# Design review: a nanobody against zebrafish Wdr83

The target is WD repeat domain-containing protein 83 (Wdr83) from Danio rerio.

Target sequence: MAFPQPRPQAPQLPQHLWRTVDCQQGAVRAVRFNADGNYLLTCGSDKSLKLWSVSRGTLLKTYSGHGYEVLDADGSYDNSQLCSCSSDKTVILWDVASGQVTRKLRGHAGKVNCVQFNEEATVMLSGSIDGTVRCWDTRSRRMEPIQILDESQDGISSLKVSEHELLTGSVDGRVRRYDLRMGQLQVDYIGSPITCVCFSRDGQCTLSSSLDSTVRLLDKSTGEMLGEYSGHVNKGYKLDCCLTDKDTHVLSCSEDGHVYYWDLVEGSLTLKLPVGKAVVQSLSFHPTEPRLLTSMEGRVQVWGAEPEDAAENES

Starting nanobody, numbered sequentially along the chain: QVQLVETGGGLVQPGGSLRLSCTASGFTFSEYWMNWVRQAPGKGLEWLSGISYSGGSTSYADSVKGRFTISRDNAKNTLYLQMNSLQPDDTAVYFCARSEIYGDSHLGYFDYWGQGTQVTVSS

Co-folded model of the target and the binder:
């Protein structure tokens, strides 16, 4: 009796270079997909924020208004607004189409490391080295935050919003999860300064990277550590981590010029992607497809799972 | 002009204690991580300890863990190193150094250094 052999699995991991973009922004501190994954944002040490078409690799608009380096940015779900944060201690809300500053929000006492819209884009959340997270109403003319979260004992390095939950990572070695509707707070002690946090795609786990060169996966409800991933170098930079579009692998930037991929369940290293010879500072994974953005110095690269693009399989 | 000035070094007997201070000026002290580094005679630089912006995180090299304590007072722009149970191997010049963990300095981890203070552990 003859059986068909299983076909090899289709490529699932973005490891093929599709595009390189020289951003002309000095160092690119952060790279981010927009909500639908068709655009990308680049945060420059030259004080600029830029918006690009992912598919064409073309610059669409430059946003100037920050007084110092741009450290993070986010796009609203409807592509009408951007927010950004900077070493100038401000958060800016931008109108995408006109390029104009809608609001420049002051109040943080130190550099603002992270910023994100909530899902409805009614609120912006920002985290600063001053140890606070501040919540800003996007539709109000008021310049004061609607809420200040000051539980952290040192700087905020990363935040993410999913539904009604806020996840924060702090230099104090703790990951905090706030239920913004119920006013509840859960604290997970990692023990080393956190550099990045995110939710799993199914919303059941949290992922954190820290300066002990370790990425950790925790069960959201119990706080149980489900996985621990190492071998990369994260000792002195705010490096990004994430999960793949289908929660199959864990990724991390590294100071050795690679992006590391680990199997989520087994914890084994699957791929060590050579990006270049400098610190890979930022990454962003496509919301729904196996596509990756990386930044290293002033260069952003787009990676895909298959070599069918005009950029070819670069061997 | 960034300045870091170490004080508090000197001669101490084995098993003794010293407290080093580093006074900072010319920059916003609370915006930077601070570190202690030493150089023993004829040897390379050895990182000893680091402390985050407001002290929420500290780290130590294995050689000094449990004996040395780093702290900072941001109101006084001062970094401290409490050194207990000193041994002759701890004889070195001790430097304070500033770092920006989230920067891309081509000068490595530490962009500004003090001039150092001598610690000698001897009978």
């Amino acid at each position: 009796m003859a059986f068909p052999q299983p076909r090899p699995q289709a490529p699932q991991l973005p490891q093929h270079l599709w595009r390189t973009v020289d951003c002309q922004q000095g160092a690119v501190r952060a790279v981010r997909f927009n909500a639908d994954g068709n655009y990308l944002l680049t945060c420059g040490s030259d004080k600029s924020l830029k918006l690009w078409s992912v598919s064409r690799g073309t610059l669409l608009k430059t946003y100037s208004g920050h007084g110092y380096e741009v450290l993070d940015a986010d796009g609203s779900y409807d592509n009408s607004q951007l927010c950004s944060c900077s070493s100038d201690k401000t958060v800016i809300l931008w109108d995408v189409a006109s390029g104009q500053v809608t609001r420049k929000l002051r109040g943080h006492a130190g550099k603002v490391n992270c910023v994100q819209f909530n899902e409805e884009a009614t609120v912006m959340l920002s985290g600063s080295i001053d140890g606070t997270v501040r919540c800003w109403d996007t539709r109000s003319r008021r310049m004061e935050p609607i809420q200040i979260l000051d539980e952290s004992q040192d700087g905020i390095s990363s935040l993410k919003v999913s539904e009604h939950e806020l996840l924060t990572g702090s230099v104090d070695g703790r990951v905090r999860r706030y239920d913004l509707r119920m006013g509840q707070l859960q604290v997970d002690y990692i023990g080393s300064p956190i550099t990045c946090v995110c939710f799993s795609r199914d919303g059941q786990c949290t992922l954190s990277s820290s300066l002990d060169s370790t990425v950790r996966l925790l069960d959201k409800s119990t706080g149980e550590m489900l996985g621990e991933y190492s071998g990369h170098v994260n000792k002195g930079y705010k490096l990004d981590c994430c999960l793949t579009d289908k929660d199959t692998h864990v990724l991390s930037c590294s100071e050795d010029g690679h992006v590391y991929y680990w199997d989520l369940v087994e914890g084994s290293l699957t791929l060590k992607l050579p990006v270049g010879k400098a610190v890979v500072q930022s990454l962003s994974f496509h919301p729904t497809e196996p596509r990756l953005l990386t930044s290293m110095e002033g260069r952003v690269q787009v990676w895909g799972a298959e070599p069918e693009d005009a950029a070819e399989n670069e061997s | 002009q960034v300045q870091l000035v170490e004080t508090g070094g000197g001669l101490v007997q084995p098993g003794g204690s010293l407290r080093l201070s580093c006074t900072a000026s010319g920059f916003t002290f609370s915006e930077y991580w601070m570190n202690w580094v030493r150089q023993a005679p004829g040897k390379g630089l050895e990182w000893l300890s680091g402390i985050s912006y407001s002290g929420g995180s500290t780290s130590y090299a294995d050689s000094v863990k449990g004996r040395f304590t780093i702290s900072r007072d941001n109101a006084k722009n001062t970094l401290y190193l409490q050194m207990n149970s000193l041994q002759p191997d701890d004889t070195a010049v001790y430097f304070c150094a500033r770092s920006e963990i989230y920067g891309d300095s081509h000068l490595g981890y530490f962009d500004y250094w003090g001039q150092g203070t001598q610690v000698t552990v001897s009978s």

All structures and effects on binding here are computed predictions, presumably reasonable guesses but not measurements.

## Trial 1: Glu31→Thr, Tyr53→Thr

Together, Glu31→Thr and Tyr53→Thr are predicted to impair binding severely. In the starting binder, Glu31 of CDR1 forms a salt bridge with target Lys89 and touches Ile129, while Tyr53 of CDR2 rests on target Ile129 and Val171. The variant cannot be placed reliably, so blaming the lost charge or ring is only an inference.

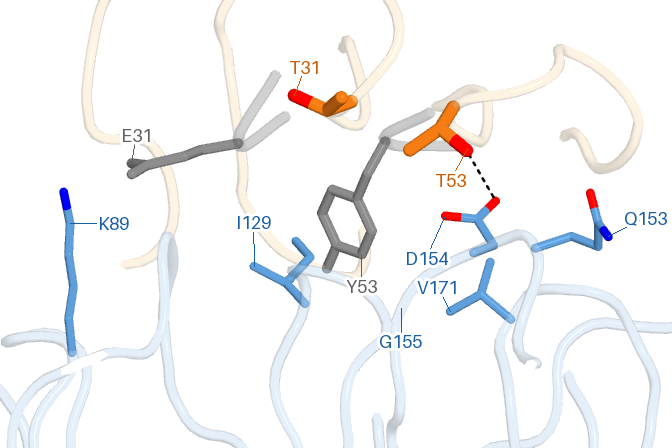
Glu31→Thr and Tyr53→Thr, with old side chains gray, new ones orange, and target residues including Lys89, Ile129 and Val171 blue. Only one of the repeated predictions is pictured each time, with dashes for its possible hydrogen bonds; some don't hold up in repeat predictions, and the text doesn't count them.

## Trial 2: Glu31→Thr, Ser99→Asp

Pairing Glu31→Thr with Ser99→Asp comes out far behind the start in the prediction. Thr31 cannot keep the salt bridge to target Lys89, and Asp99 adds charge at a CDR3 position that had no consistent target contact. No trustworthy complex emerges to show which matters more.

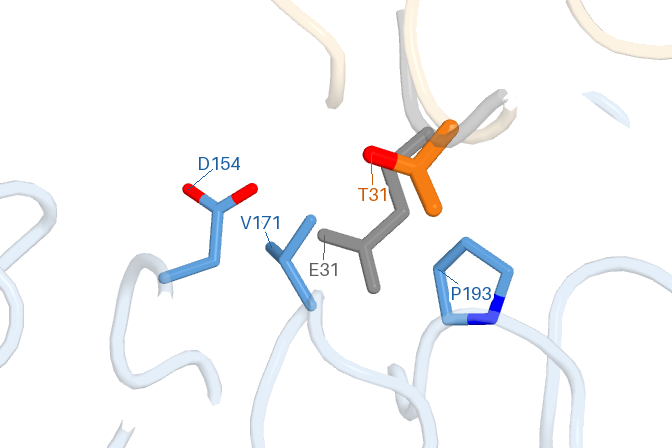
Glu31→Thr, with the old binder overlaid on the new pose and target Asp154, Val171 and Pro193 drawn.

## Trial 3: Glu31→Thr, Ile101→Trp

With Glu31→Thr and Ile101→Trp, the design is inferior by the score. Thr31 keeps target Ile129 but loses Lys89. In CDR3, Trp101 retains isoleucine's contacts with target Gly236 and Tyr237 and extends to Val171, Leu211 and Lys238. Either the lost salt bridge or the cost of fitting the larger ring could outweigh that wider coverage.

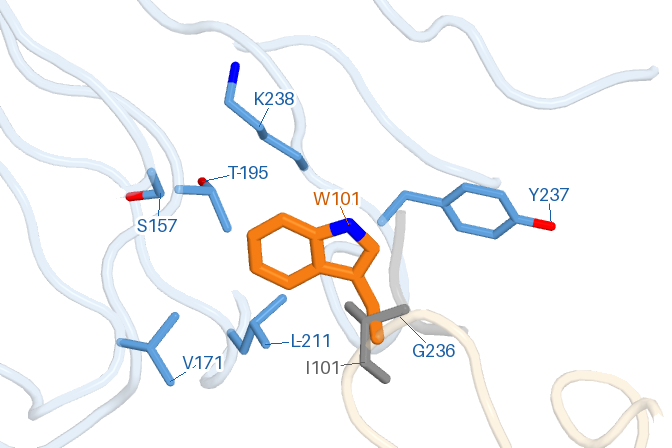
Ile101→Trp among target Val171, Leu211, Gly236, Tyr237 and Lys238.

## Trial 4: Gly56→Ser

Gly56→Ser in CDR2 is expected to enhance affinity slightly, and this design becomes the incumbent. Glycine offered a backbone hydrogen bond to target Asp154. Serine also hydrogen-bonds to that residue and lies against both it and target Asp172, although binder Gly55 loses its own bond to Asp154. A small hydroxyl side chain plausibly suits this acidic patch.

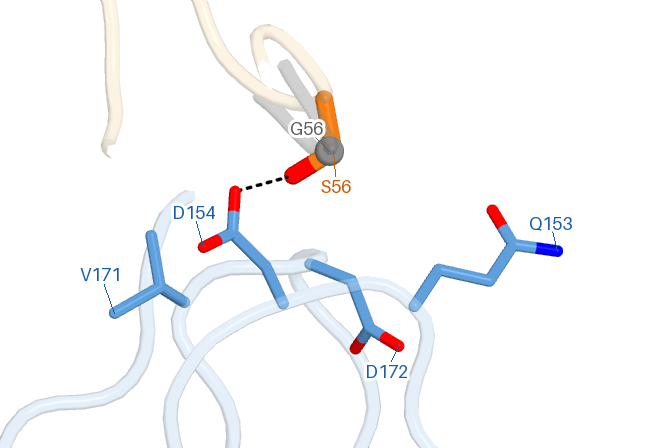
Gly56→Ser beside target Gln153, Asp154, Val171 and Asp172.

## Trial 5: Glu31→Lys, Trp33→Ser, Tyr53→Thr

The predicted effect of Glu31→Lys, Trp33→Ser and Tyr53→Thr is strongly negative. They reverse the charge facing target Lys89 and remove two aromatic side chains, including Trp33 of CDR1, which in the starting complex covers target Val171, Pro193 and Leu211. Any of these could hurt, but the modelled pose is too uncertain to say.

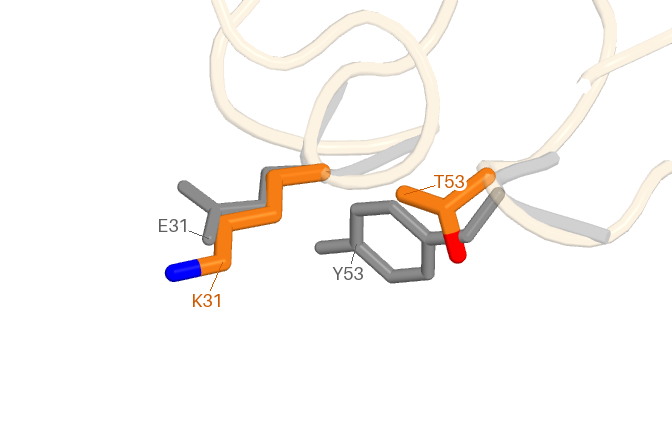
Glu31→Lys and Tyr53→Thr, with the old binder overlaid on the new pose and no target residue near enough to draw.

## Trial 6: Ser56→Gly, Tyr102→Phe

Ser56→Gly with Tyr102→Phe leaves predicted binding about level, so the incumbent stays. Position 56 returns to a backbone bond with target Asp154. In CDR3, Phe102 keeps tyrosine's contacts with target Val171, Thr195, Leu211, Tyr237 and Lys238 and adds Ser157. This suggests that the pocket they form needs the ring more than the hydroxyl.

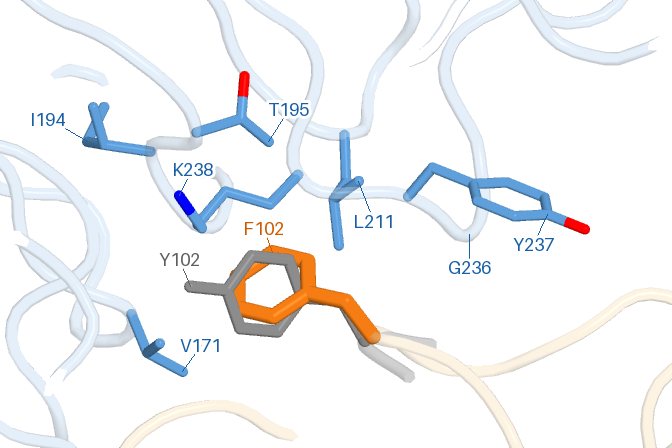
Tyr102→Phe among target Val171, Thr195, Leu211, Tyr237 and Lys238.

## Trial 7: Ser56→Gly, Ile101→Phe

Combining Ser56→Gly with Ile101→Phe is expected to reduce affinity. Gly56 gives up serine's contact with target Asp172, and Phe101 reaches only Gly236 and Tyr237 of the target, as isoleucine did. Binder Tyr102 meanwhile loses target Tyr237, so the new ring may disturb its neighbour while covering nothing new.

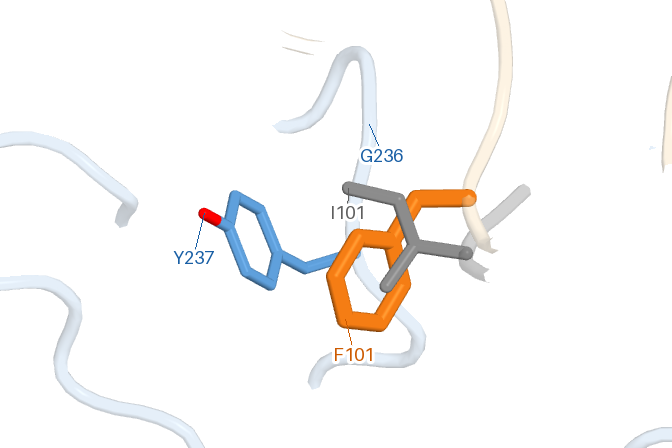
Ile101→Phe against target Gly236 and Tyr237.

## Trial 8: Ser56→Gly, Ile101→Trp

Ser56→Gly plus Ile101→Trp falls behind the incumbent in the prediction. Serine's packing is again lost. Trp101 spreads onto target Ser157, Val171, Leu211 and Lys238, while binder Tyr102 loses target Tyr237 and Lys238. The two aromatic residues appear to compete for one pocket.

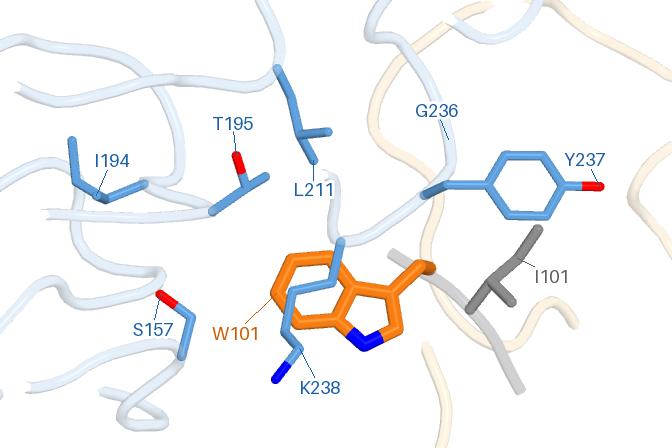
Ile101→Trp with target Ser157, Leu211, Tyr237 and Lys238.

## Trial 9: Glu31→Thr, Tyr53→Ser, Ser54→Gly, Ser57→Tyr

The set Glu31→Thr, Tyr53→Ser, Ser54→Gly and Ser57→Tyr is slightly superior by the score, and all four are carried forward. Thr31 trades the salt bridge with target Lys89 for contact with Ala109, Gly110 and Asp130, keeping Ile129. Ser53 gives up target Val171 but hydrogen-bonds to Asp154. Gly54 retains only the backbone bond to that aspartate, and Tyr57 stays on target Pro193 without serine's bond to the Val171 backbone.

Thr31 appeared in three losing designs, so its value may depend on its neighbours. One reading is that Ser53's new bond offsets the missing ring, but no substitution can be credited alone.

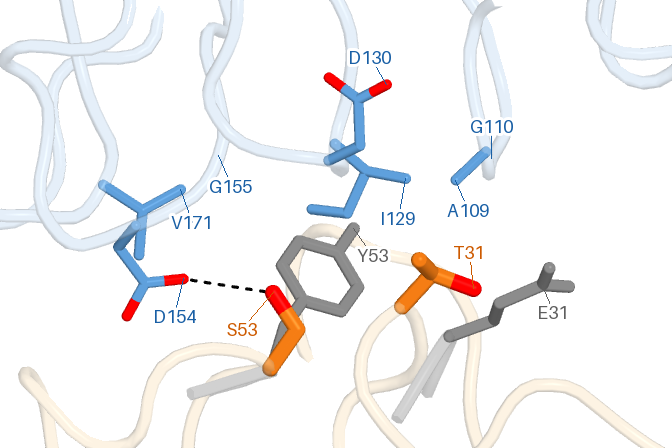
Glu31→Thr and Tyr53→Ser near target Ala109, Gly110, Ile129, Asp130 and Asp154.

## Trial 10: Thr31→Glu, Glu100→Gly, Ile101→Trp

Thr31→Glu, Glu100→Gly and Ile101→Trp are jointly predicted to impair binding greatly. Glu31 recovers target Lys89 but leaves Ala109, Gly110 and Asp130. Binder positions 100 and 101 had only grazed target Lys111; now Gly100 makes no lasting contact, and Trp101 reaches target Ser157, Val171, Leu211 and Lys238. The binder shifts and its Tyr102 loses Lys238, again suggesting competition between rings.

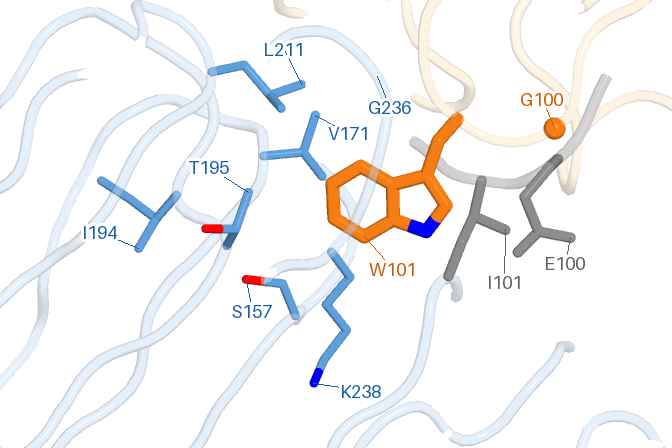
Glu100→Gly and Ile101→Trp with target Ser157, Val171, Leu211 and Lys238.

## Trial 11: Glu100→Pro, Tyr102→Glu, Gly103→Trp

The predicted effect of Glu100→Pro, Tyr102→Glu and Gly103→Trp is roughly neutral, and none is kept. The Pro100 backbone hydrogen-bonds to target Lys111. Glu102 leaves target Ser157, Val171 and Lys238 to bond with Asn113 and touch Ile129. Trp103, replacing a glycine at the fringe of the interface, fills the vacated pocket. Apparently the ring can come from another loop position.

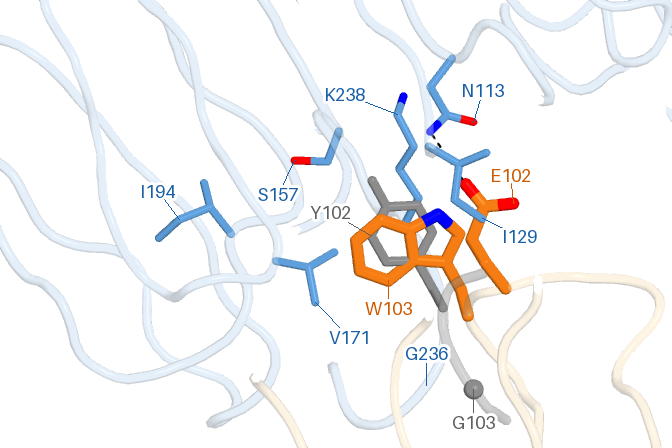
Tyr102→Glu and Gly103→Trp with target Asn113, Ile129, Ser157, Val171 and Lys238.

## Trial 12: Ile101→Asp, Ser105→Leu

Ile101→Asp with Ser105→Leu is predicted to improve binding, and both enter the incumbent. Where isoleucine merely brushed target Lys111, Asp101 lies against it and forms a salt bridge. Leu105 just reaches target Lys235, where serine had no stable contact. Binder Tyr102 also gains target Thr195 and Leu211, and binder Gly103 makes a backbone bond with target Gly236. Charge pairing seems the likelier cause, though neither substitution is tested alone.

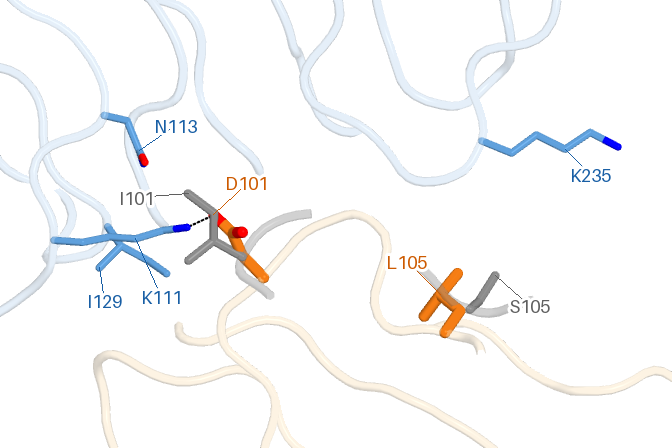
Ile101→Asp and Ser105→Leu with target Lys111, Asn113, Ile129 and Lys235.

## Trial 13: Ser30→Arg, Tyr102→Glu, Gly103→Trp

Ser30→Arg, Tyr102→Glu and Gly103→Trp come out about even with the incumbent in the prediction and are not retained. Position 30, previously without a regular partner, now skims target Ala109 and Asp130. Trp103 takes over the pocket from Tyr102 but lacks glycine's bond to target Gly236. Glu102 forms a salt bridge with target Lys111 as binder Asp101 loses its own, so the loop seems mainly to exchange roles.

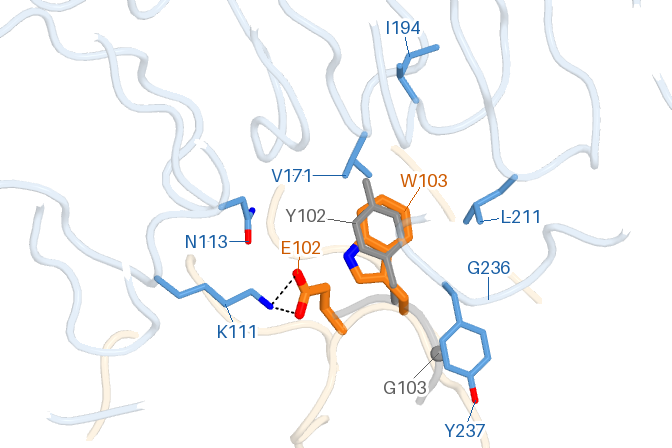
Tyr102→Glu and Gly103→Trp near target Lys111, Val171, Leu211 and Tyr237.

## Trial 14: Gly103→Trp, Leu105→Met

Gly103→Trp with Leu105→Met is inferior by the score. With binder Tyr102 still present, Trp103 keeps the backbone bond to target Gly236 but settles on Arg29, Gly236 and Tyr237, away from the pocket's core. Met105 loses the faint contact with target Lys235, and Tyr102 loses target Ser157. Tryptophan here may be tolerated only when the pocket is free.

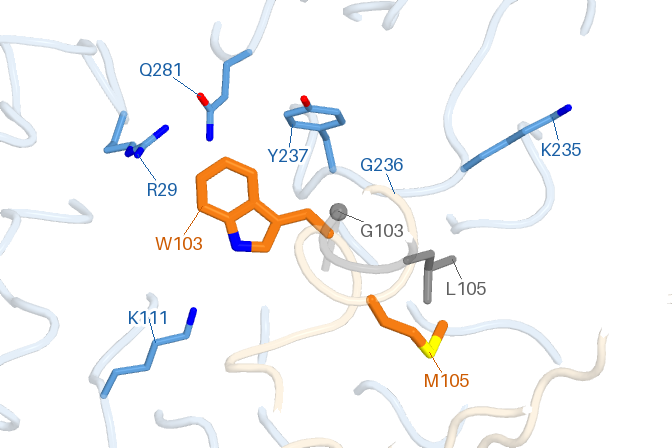
Gly103→Trp and Leu105→Met with target Arg29, Lys235, Gly236 and Tyr237.

## Trial 15: Thr31→Val

Thr31→Val leaves expected affinity essentially unchanged, and threonine stays. The similarly shaped valine keeps target Ala109, Gly110 and Asp130 but not Ile129, while binder Glu100 gains a salt bridge to target Lys111. Compact shape probably matters more at position 31 than the hydroxyl.

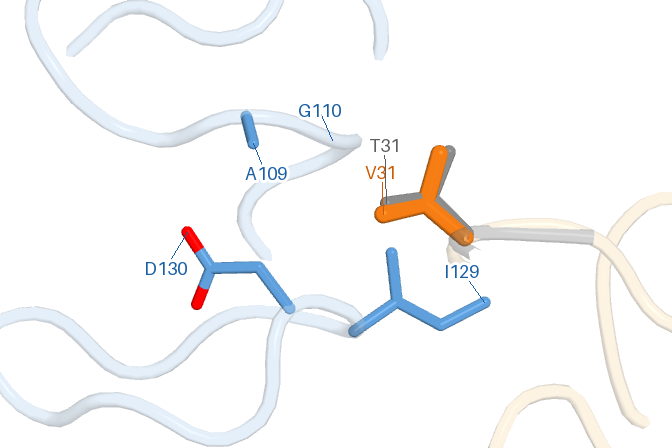
Thr31→Val beside target Ala109, Gly110, Ile129 and Asp130.

## Trial 16: Ser56→Thr

Ser56→Thr comes out slightly ahead in the prediction and is carried forward. Threonine preserves serine's backbone and side-chain hydrogen bonds to target Asp154 and its contact with Asp172, and also reaches Gln153. The added methyl group likely supplies a little packing without disturbing the polar bonds.

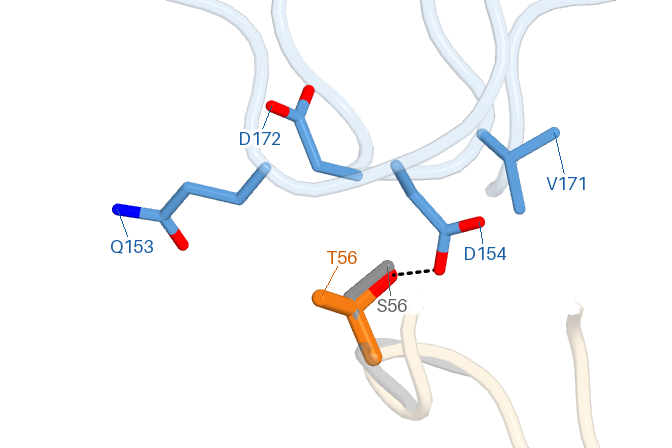
Ser56→Thr beside target Gln153, Asp154, Val171 and Asp172.

## Trial 17: Ser52→Arg

Ser52→Arg is expected to reduce affinity sharply. Ser52 hydrogen-bonds to target Asp154 within a cluster of small CDR2 residues. Although arginine complements the aspartate's charge, it is probably too long for that space. The variant has no dependable pose, so its contacts cannot confirm this.

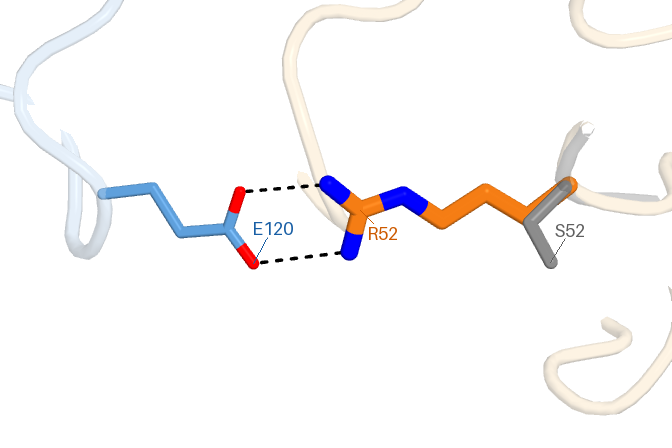
Ser52→Arg, with the old binder overlaid on the new pose and target Glu120 drawn.

## Trial 18: Tyr102→Glu, Leu107→Tyr

For Tyr102→Glu with Leu107→Tyr, the predicted effect is negative. Tyr102 filled the pocket and hydrogen-bonded to the backbone of target Ile194, whereas Glu102 touches only target Leu211 and Gly236. Tyr107 gains target Tyr237, and binder His106 bonds to the target backbone at Lys235 and Gly236. Unlike in trials 11 and 13, no Trp103 replaces the missing ring, which likely explains the loss.

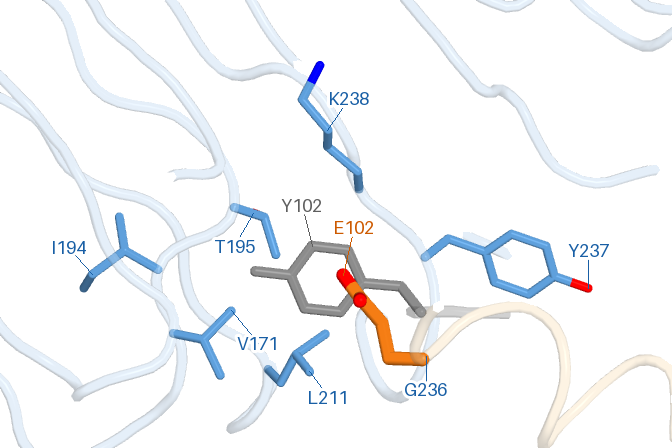
Tyr102→Glu among target Val171, Ile194, Leu211, Gly236 and Lys238.

## The final design

The best design is the incumbent from trial 16, far superior to the start by the score and with a confidently predicted interface. It carries Glu31→Thr, Tyr53→Ser, Ser54→Gly, Gly56→Thr, Ser57→Tyr, Ile101→Asp and Ser105→Leu.

Final sequence: QVQLVETGGGLVQPGGSLRLSCTASGFTFSTYWMNWVRQAPGKGLEWLSGISSGGTYTSYADSVKGRFTISRDNAKNTLYLQMNSLQPDDTAVYFCARSEDYGDLHLGYFDYWGQGTQVTVSS

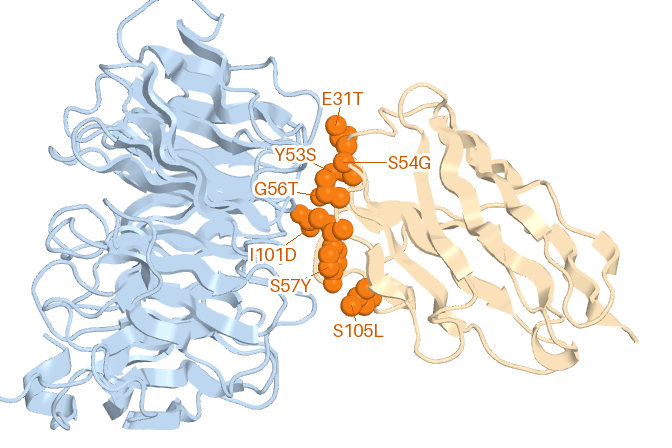
The final complex, with the target pale blue, the binder pale orange and side chains that differ from the start as orange spheres.

## What the target wants from a binder

The predictions favor small CDR2 residues around target Asp154, with hydroxyls at binder positions 52, 53 and 56 and backbone hydrogen bonds from 54 through 56. At 56, serine edges out glycine, and threonine edges out serine.

In CDR3, they favor acidic residues at 100 and 101 facing target Lys111, and a single aromatic side chain in the pocket lined by target Val171, Thr195, Leu211, Tyr237 and Lys238. Binder Tyr102 fills it. Designs using Phe102, or Trp103 alongside Glu102, do about as well.

At the margins, compact threonine or valine at binder position 31 suits target Ala109, Gly110 and Asp130. Binder Trp33 covers target Val171, and binder Tyr57 covers target Pro193 and Leu211, though neither is tested alone.

The predictions argue against arginine at 52, an aromatic at 101 or 103 beside Tyr102, and removal of the pocket's ring without a replacement. The last two warnings rest on combined substitutions, and they suggest judging any new contact by what its neighbours lose.